# Changing a nanobody's interface with a TetR/AcrR regulator

One helix of this TetR/AcrR family transcriptional regulator carries a glycine, which has no side chain and so lets a binder's aromatic rings lie close to the backbone. Around it is a mostly helical site that mixes hydrophobic and acidic residues.

Target sequence: MADVKGGRRSYDGSGRQEKARSTRRAIVAAARELLEQSGFTGTSMAAVARRAGVSAESVYKAFGSKAALVKEVFDVTIAGDDEPVPVADRPEVHRIQQEPDARRKMRLYVQGAAERASRSAGIQLVLRNGAEADPAVARLWAQVQDERLAGMTMFARHLAETGCLAAGVDVEYARDVLWTCTAVEVYDLLVHQRGWALTAYADWLDSILSTSLLDPVAGVGSQRP

Starting nanobody: QVQLVESGGGLVQTGDSLRLSCAASGRTSDLYTMGWFRQAPGKERELVAAILLFVGITYYADFAKGRFTISRDNAKNMLYLRMSSLKPEDTAVYYCAALSYWFGLNNADYYDYWGQGTQVTVSS

Structure prediction before any mutation:
Amino acid sequence: MADVKGGRRSYDGSGRQEKARSTRRAIVAAARELLEQSGFTGTSMAAVARRAGVSAESVYKAFGSKAALVKEVFDVTIAGDDEPVPVADRPEVHRIQQEPDARRKMRLYVQGAAERASRSAGIQLVLRNGAEADPAVARLWAQVQDERLAGMTMFARHLAETGCLAAGVDVEYARDVLWTCTAVEVYDLLVHQRGWALTAYADWLDSILSTSLLDPVAGVGSQRP
Amino acid sequence: QVQLVESGGGLVQTGDSLRLSCAASGRTSDLYTMGWFRQAPGKERELVAAILLFVGITYYADFAKGRFTISRDNAKNMLYLRMSSLKPEDTAVYYCAALSYWFGLNNADYYDYWGQGTQVTVSS
């Protein structure tokens, strides 16, 4: 028996799992397109199902609600993929934490933030723009903002704990500066409205955050990007 | 590096209350979120409740709102789920889970650490 050898022999379970994952990916991709085209209100579960090539029943079984589907669309745009891998196991997450130089650490953080902003701005604007008119959208937008605040708090604490913050800069101040500068509204102003290249946006973020938050002597010898 | 151990499950009757506990040990300072998931037979794991550790904000699945309360004791590294007004459909294995990244709290696939689970059975 294959189980006696300790090998993984059951492909029936794996095949069903892969098919379900492929179907889930198709639904998320279809939803992302429709949400960016038509907004939250203009996107129905039935339309998502048609675009994805599945039944509406399949969409409801996979996600339970339109709100749950939209939240997963957002999460996928942040992660950059939909692989079933714990976030801690993704190698890019640790690079920032392990970088000992404050200025290089900020540059790595900003590069990731800019890439995530470019992927997620469309969905974020759908949520923000719809939040006033639709309580379900308002709740999703609030959750996205709460999650982002938690992320900004963690990074601010990390900067404090590793001695990166300038004298007089506490965690709450650093958190709020990070929160404000990385907001989708700022990305939308610079990239969408003023036509900045993504790299110019990242350079500006790096400069503003480093100047505002980091110990001037922590980056002795650093060059302007 | 983080270990999670649940306790407090058991057999109860409809309408009863029950408190689940989760002891966290190891390098817990990197965690953004802790939460409770449940899995009924033949179903996928689903979020019950989560707490964003650094900001203290809580989230609940619709079926849990008004009946369940998530809380944390930071001094003891304990996560709790107080469940009241239990119904037969709450019968499931309940898992403590922890997430070391800032997003994705609703998606079980993103959680980095899991307990072994504790069975809750609600009879009519």
């Amino acid at each position: 028996m294959a189980d006696v050898k300790g090998g993984r022999r059951s492909y029936d379970g794996s095949g069903r799992q892969e098919k379900a994952r492929s179907t889930r990916r198709a639904i998320v991709a279809a939803a992302r397109e429709l949400l960016e085209q038509s907004g939250f209100t203009g996107t129905s579960m039935a339309a998502v199902a048609r675009r994805a090539g599945v039944s509406a029943e399949s969409v409801y079984k996979a996600f339970g609600s339109k709100a749950a589907l939209v939240k997963e669309v957002f999460d996928v745009t942040i992660a950059g993929d939909d692989e079933p891998v714990p976030v801690a196991d993704r190698p890019e997450v640790h690079r920032i934490q392990q970088e000992p130089d404050a200025r290089r650490k900020m540059r790595l953080y900003v590069q990731g933030a800019a890439e995530r902003a470019s992927r997620s701005a469309g969905i974020q604007l759908v949520l923000r723009n719809g939040a006033e008119a639709d309580p379900a959208v308002a709740r999703l937008w609030a959750q996205v903002q709460d999650e982002r605040l938690a992320g900004m708090t963690m990074f601010a604490r990390h900067l404090a704990e590793t001695g990166c913050l300038a004298a007089g800069v506490d965690v709450e101040y650093a958190r709020d500066v990070l929160w404000t500068c990385t907001a989708v509204e700022v990305y939308d102003l610079l990239v969408h409205q003023r036509g900045w290249a993504l790299t110019a946006y990242a350079d500006w973020l790096d400069s503003i955050l480093s100047t505002s938050l980091l110990d001037p002597v922590a980056g002795v010898g650093s060059q302007r990007p | 590096q983080v270990q999670l151990v649940e306790s407090g499950g058991g057999l109860v009757q409809t309408g009863d209350s029950l408190r689940l506990s989760c002891a966290a040990s190891g390098r817990t300072s990197d965690l953004y979120t802790m939460g409770w998931f449940r899995q009924a037979p033949g179903k996928e794991r689903e979020l019950v409740a989560a707490i964003l550790l650094f900001v203290g904000i809580t989230y609940y699945a619709d079926f849990a709102k008004g009946r369940f309360t998530i809380s944390r004791d930071n001094a003891k590294n304990m996560l709790y789920l107080r469940m009241s007004s239990l119904k037969p459909e709450d019968t499931a294995v309940y898992y403590c889970a922890a997430l070391s990244y800032w997003f994705g709290l609703n998606n079980a696939d993103y959680y980095d650490y899991w307990g072994q689970g504790t069975q809750v059975t609600v009879s009519s």

That glycine is G151, and the nanobody's Y32 (CDR1) and W102 (CDR3) both rest on it. CDR2 follows the same helix from Q143 to R157, while CDR3 also reaches target residues D75 to A79 and P86 to V93. Numbering runs sequentially along each chain, with no antibody scheme.

Every structure here is computed, and every effect on binding is a model's judgment of the interface, not a measurement. Each mutant is built on and compared with the parent sequence, the best design so far.

Mutant 1. F103L+D112W, both in CDR3, is predicted to impair binding severely. L103 keeps the phenylalanine's contacts with target D75, I78 and A79. W112 loses the aspartate's hydrogen bonds to the backbone of target V87 and A88, and lies against R8, R9, P84 and P86 as the nanobody shifts. Those lost bonds are a plausible cost, though F103L may contribute.

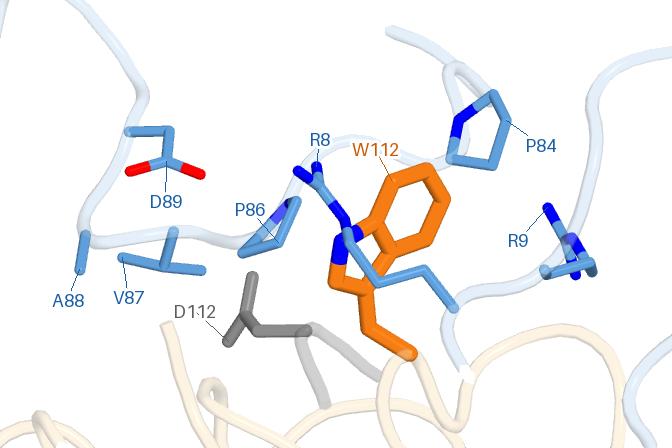
D112W, with the old side chain in gray, the new one in orange and target residues, including R8, R9, P86, V87 and A88, in blue. The close-ups each come from a single predicted structure, whose polar contacts are dashed; some don't hold up in repeat predictions, and the text doesn't count them.

Mutant 2. Y59W+Y110I is also predicted to impair binding greatly. In the parent sequence, Y59 of CDR2 touches target Q143 and hydrogen bonds to D146, while Y110 of CDR3 covers D75, A79 and V87. The mutant cannot be placed reliably, so any blame on the missing hydroxyl at 59 or ring at 110 is inference.

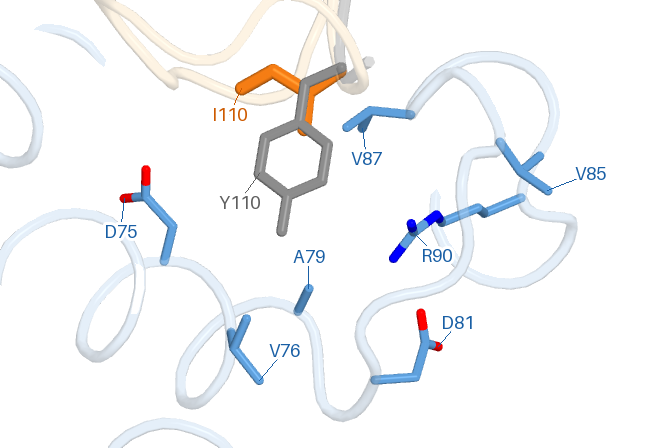
Y110I laid onto the parent's pose, near target D75, A79 and V87.

Mutant 3. With L105Y+D112L in CDR3, predicted binding is heavily impaired. The leucine against target E147 becomes bulkier, and position 112 can no longer accept hydrogen bonds from the target backbone through its side chain. Either could matter, but the new contacts are too uncertain to read.

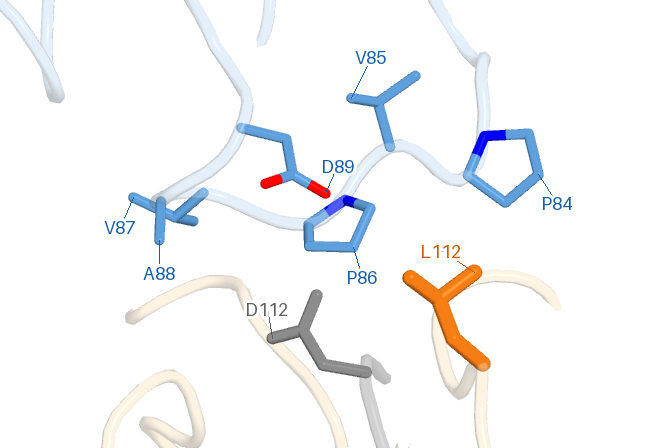
D112L beside target P86, V87 and A88.

Mutant 4. Y32T+Y59M is predicted to impair binding sharply. Threonine is probably too small to cover target A150, G151 and M154 as Y32 does, and methionine cannot reproduce Y59's hydrogen bond to D146. No dependable complex emerges to check either idea.

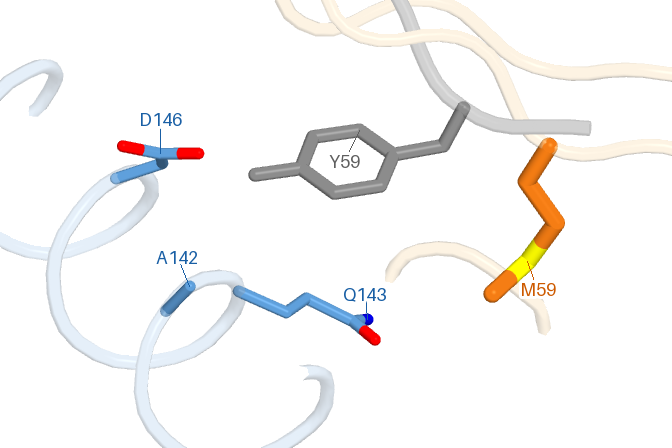
Y59M with target A142, Q143 and D146.

Mutant 5. I57V+L105F is predicted to impair binding by a wide margin. V57 in CDR2 still touches target D146, and F105 keeps E147 while adding Q143. The nanobody's L52 and G104 backbone also gain contacts with E147. These contacts do not explain the loss.

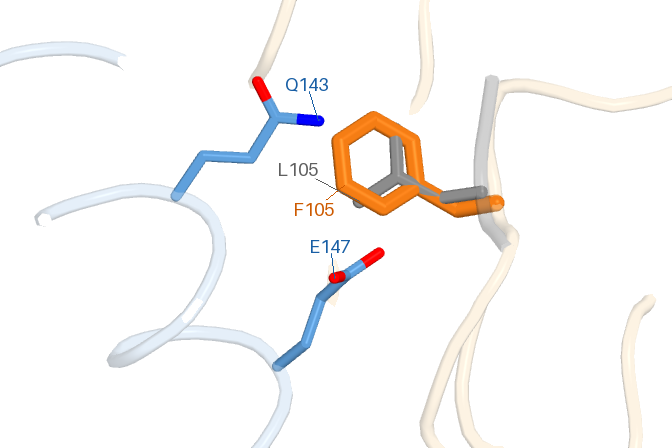
L105F next to target Q143 and E147.

Mutant 6. For F103E+G104D in CDR3, the prediction is badly impaired binding, with no clear docking position. The parent's F103 lies on target D75, I78 and A79, and G104 grazes K71, D75 and E147. Two new carboxylates there probably sacrifice hydrophobic packing and repel the target's acids.

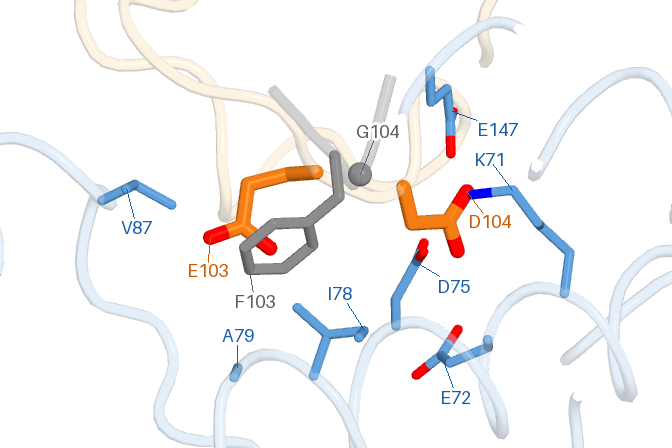
F103E+G104D laid onto the parent's pose, among target K71, D75, I78, A79 and E147.

Mutant 7. S29H+L105I is predicted to impair binding, though less drastically. In CDR1, S29 only brushes target M154, whereas H29 hydrogen bonds to E161. I105 keeps E147 and adds Q143, as F105 does. Again, the added contacts leave the decline unexplained.

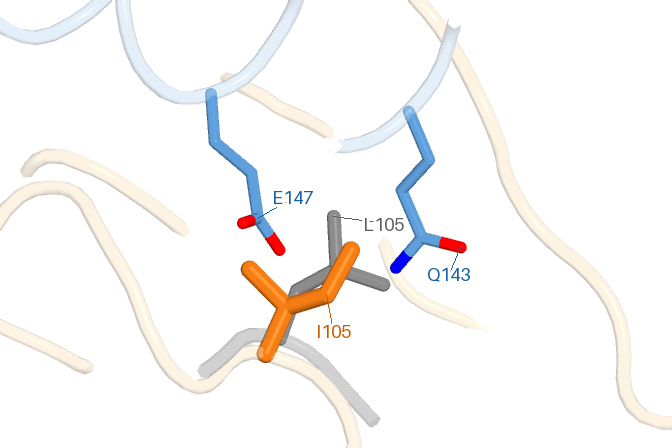
L105I alongside target Q143 and E147.

Mutant 8. Y32F+Y110F is predicted to improve binding and becomes the parent sequence. Both rings remain, minus their hydroxyls. F32 still covers target A150, G151 and M154, while F110 keeps D75 and A79 and exchanges V87 for V76. The nanobody shifts, bringing F54 onto target A150, W102 onto F74, and N107 into a hydrogen bond with E72. Less polar rings may settle more easily on these patches, but neither substitution can be credited alone.

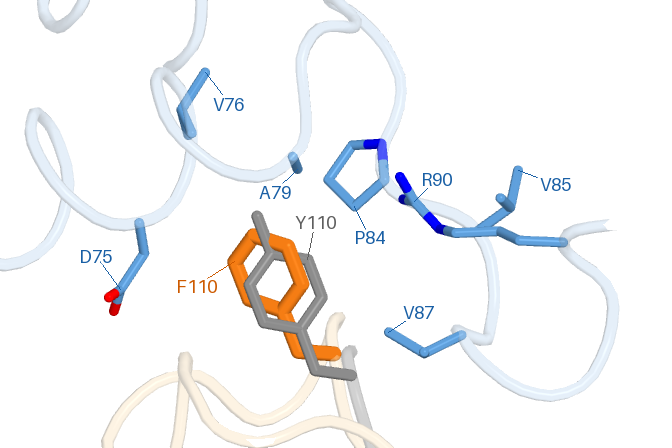
Y110F with target D75, V76, A79 and V87.

Mutant 9. S100R+D112E in CDR3 is predicted to impair binding strongly. S100 hardly reaches the target, whereas R100 touches P86 and forms a salt bridge with D89. The longer E112 loses the hydrogen bond to the target's V87 backbone, and as the nanobody moves, W102 leaves F74 and R148 and picks up V87. The salt bridge apparently cannot pay for this rearrangement.

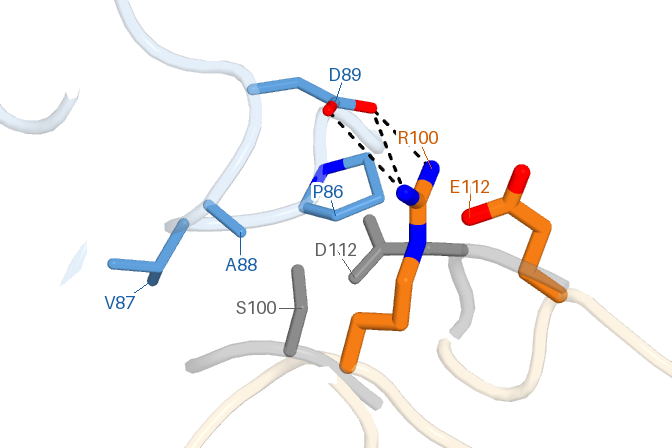
S100R+D112E beside target P86, V87, A88 and D89.

Mutant 10. F54M+F103K leaves predicted binding severely impaired. M54 in CDR2 retains the ring's contacts with target A150, T153, M154 and R157. K103 loses D75 and I78 and sits near the target's R90, while W102 slips off F74. Poorer packing and repulsion between positive charges make the lysine the likelier cause.

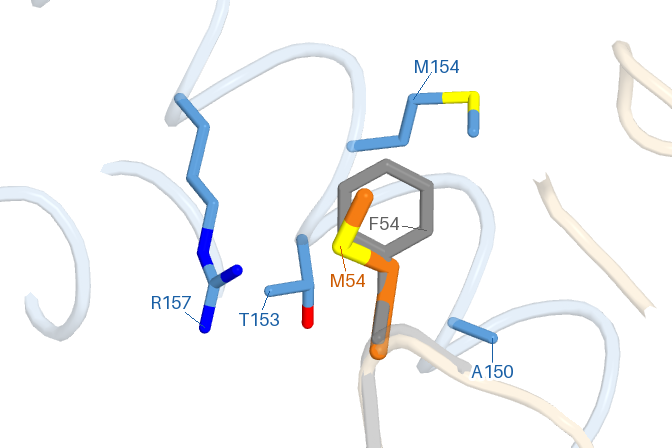
F54M against target A150, T153, M154 and R157.

Mutant 11. Y101W+F103G in CDR3 is predicted to impair binding greatly. W101 keeps target V87 and adds R116, but G103 gives up D75, I78 and A79 and only skims E147. Uncovering that patch, and perhaps loosening the loop, seems to outweigh anything the tryptophan offers.

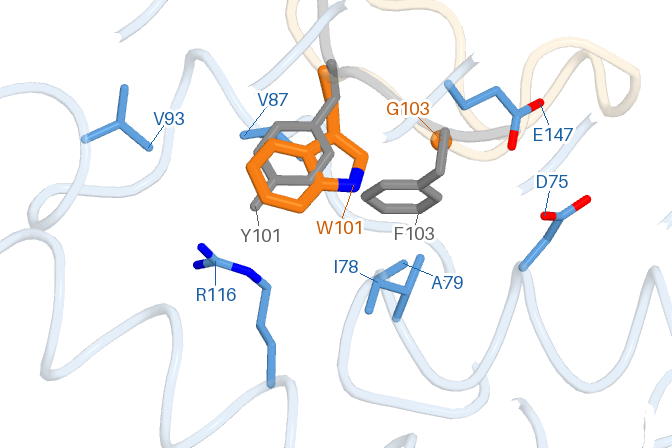
Y101W+F103G with target D75, I78, A79, V87 and R116.

Mutant 12. Combining Y59W+L105Y is predicted to impair binding heavily, and no trustworthy arrangement results. The parent's Y59 and L105 meet target Q143, D146 and E147 on one helix face. Larger rings may crowd that face, and the hydroxyl that bonds to D146 is gone.

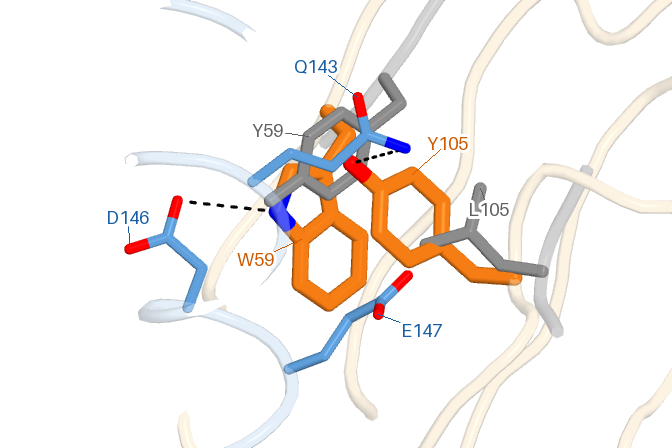
Y59W+L105Y near target Q143, D146 and E147.

Mutant 13. Y59S+Y101D is predicted to impair binding sharply. Serine is probably too short to reach target D146 as Y59 does, and aspartate puts a charge where Y101 meets the hydrophobic V87. Both explanations are tentative because the mutant's placement is unresolved.

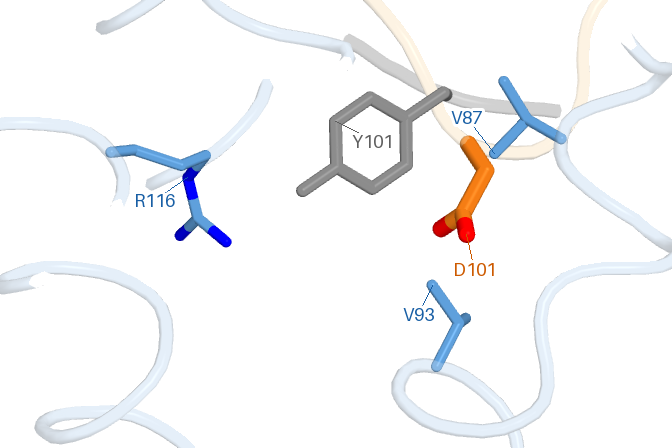
Y101D laid onto the parent's pose, by target V87, V93 and R116.

Mutant 14. With L52G+L105F, predicted binding is again greatly impaired. In the parent sequence, L52 of CDR2 lies against target D146 and E147, and L105 also meets E147. Removing one leucine and enlarging the other may spoil their shared fit, although there is no reliable structure to show it.

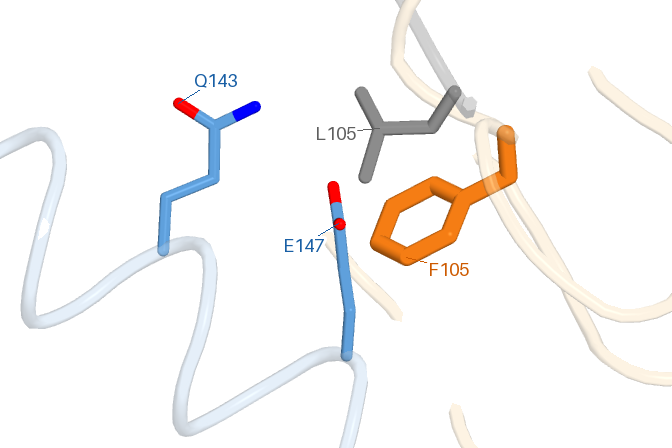
L105F with target Q143 and E147.

Mutant 15. F54P+V55I in CDR2 is predicted to improve binding, and both substitutions join the parent sequence. P54 keeps target A150, T153 and M154, and a hydrogen bond from its backbone to R157 replaces the ring's packing there. I55 adds D146 to the valine's contacts with L149 and A150. Proline may steady the loop while isoleucine fills more space along the helix, but their effects are not separated.

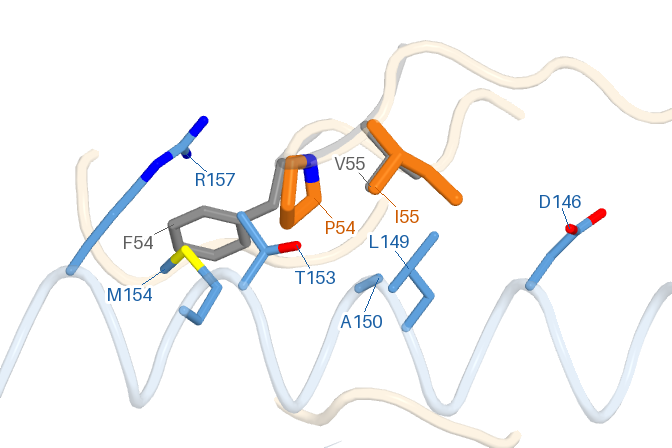
F54P+V55I along target D146, L149, A150, T153, M154 and R157.

Mutant 16. I57K+D109G is predicted to leave binding essentially unchanged, so the parent sequence stays. K57 forms a salt bridge with target D146, which I57 now only grazes. In CDR3, D109 has no stable partner and G109 just brushes target V4, while W102 loses F74. The salt bridge may be worth little in water, or the other changes may offset it.

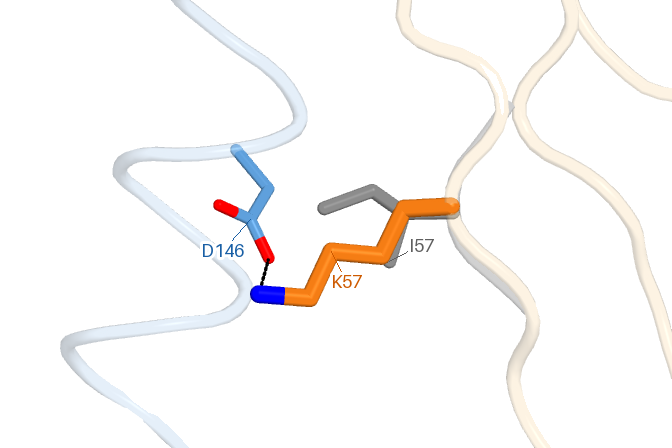
I57K beside target D146.

The best design carries Y32F+F54P+V55I+Y110F. Its interface is modelled with confidence, and it is predicted to bind far better than the starting nanobody.

Final sequence: QVQLVESGGGLVQTGDSLRLSCAASGRTSDLFTMGWFRQAPGKERELVAAILLPIGITYYADFAKGRFTISRDNAKNMLYLRMSSLKPEDTAVYYCAALSYWFGLNNADFYDYWGQGTQVTVSS

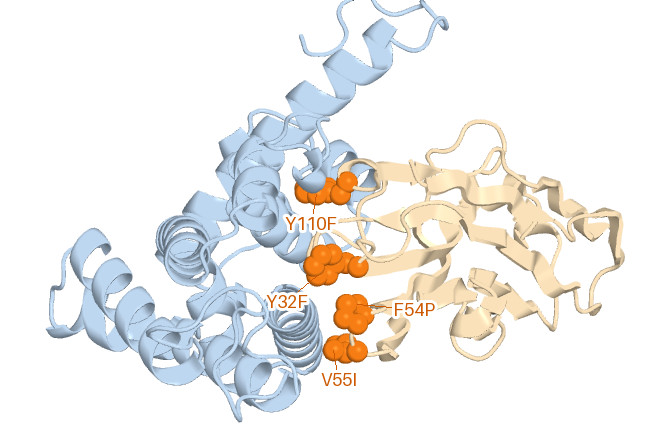
The whole final complex, with the target in pale blue, the nanobody in pale orange and the substituted side chains as orange spheres.

Against this target, the predictions favor a largely hydrophobic binder surface. F32 and W102 cover target G151, with W102 extending to F74, I78, E147 and R148. F103 and F110 place rings over target D75 and A79, and Y101 rests on V87. Phenylalanine is favored over tyrosine at 32 and 110 as a pair, and so are proline and isoleucine over the original residues at 54 and 55.

Around target Q143, D146 and E147, the predictions favor keeping the leucines at 52 and 105 and the hydrogen-bonding tyrosine at 59. The nanobody's N106 and N107 bond to Q143 and E72, though, like W102, they are never varied. Aspartate remains the safest choice at 112, even though it only touches target P86 in the final model.

The substitutions to avoid, each seen only alongside another, are those that shrink or charge 103, replace Y59 or D112, put a ring at 105, or remove the ring at 32 or 110. An extra contact or salt bridge is not enough to expect tighter binding.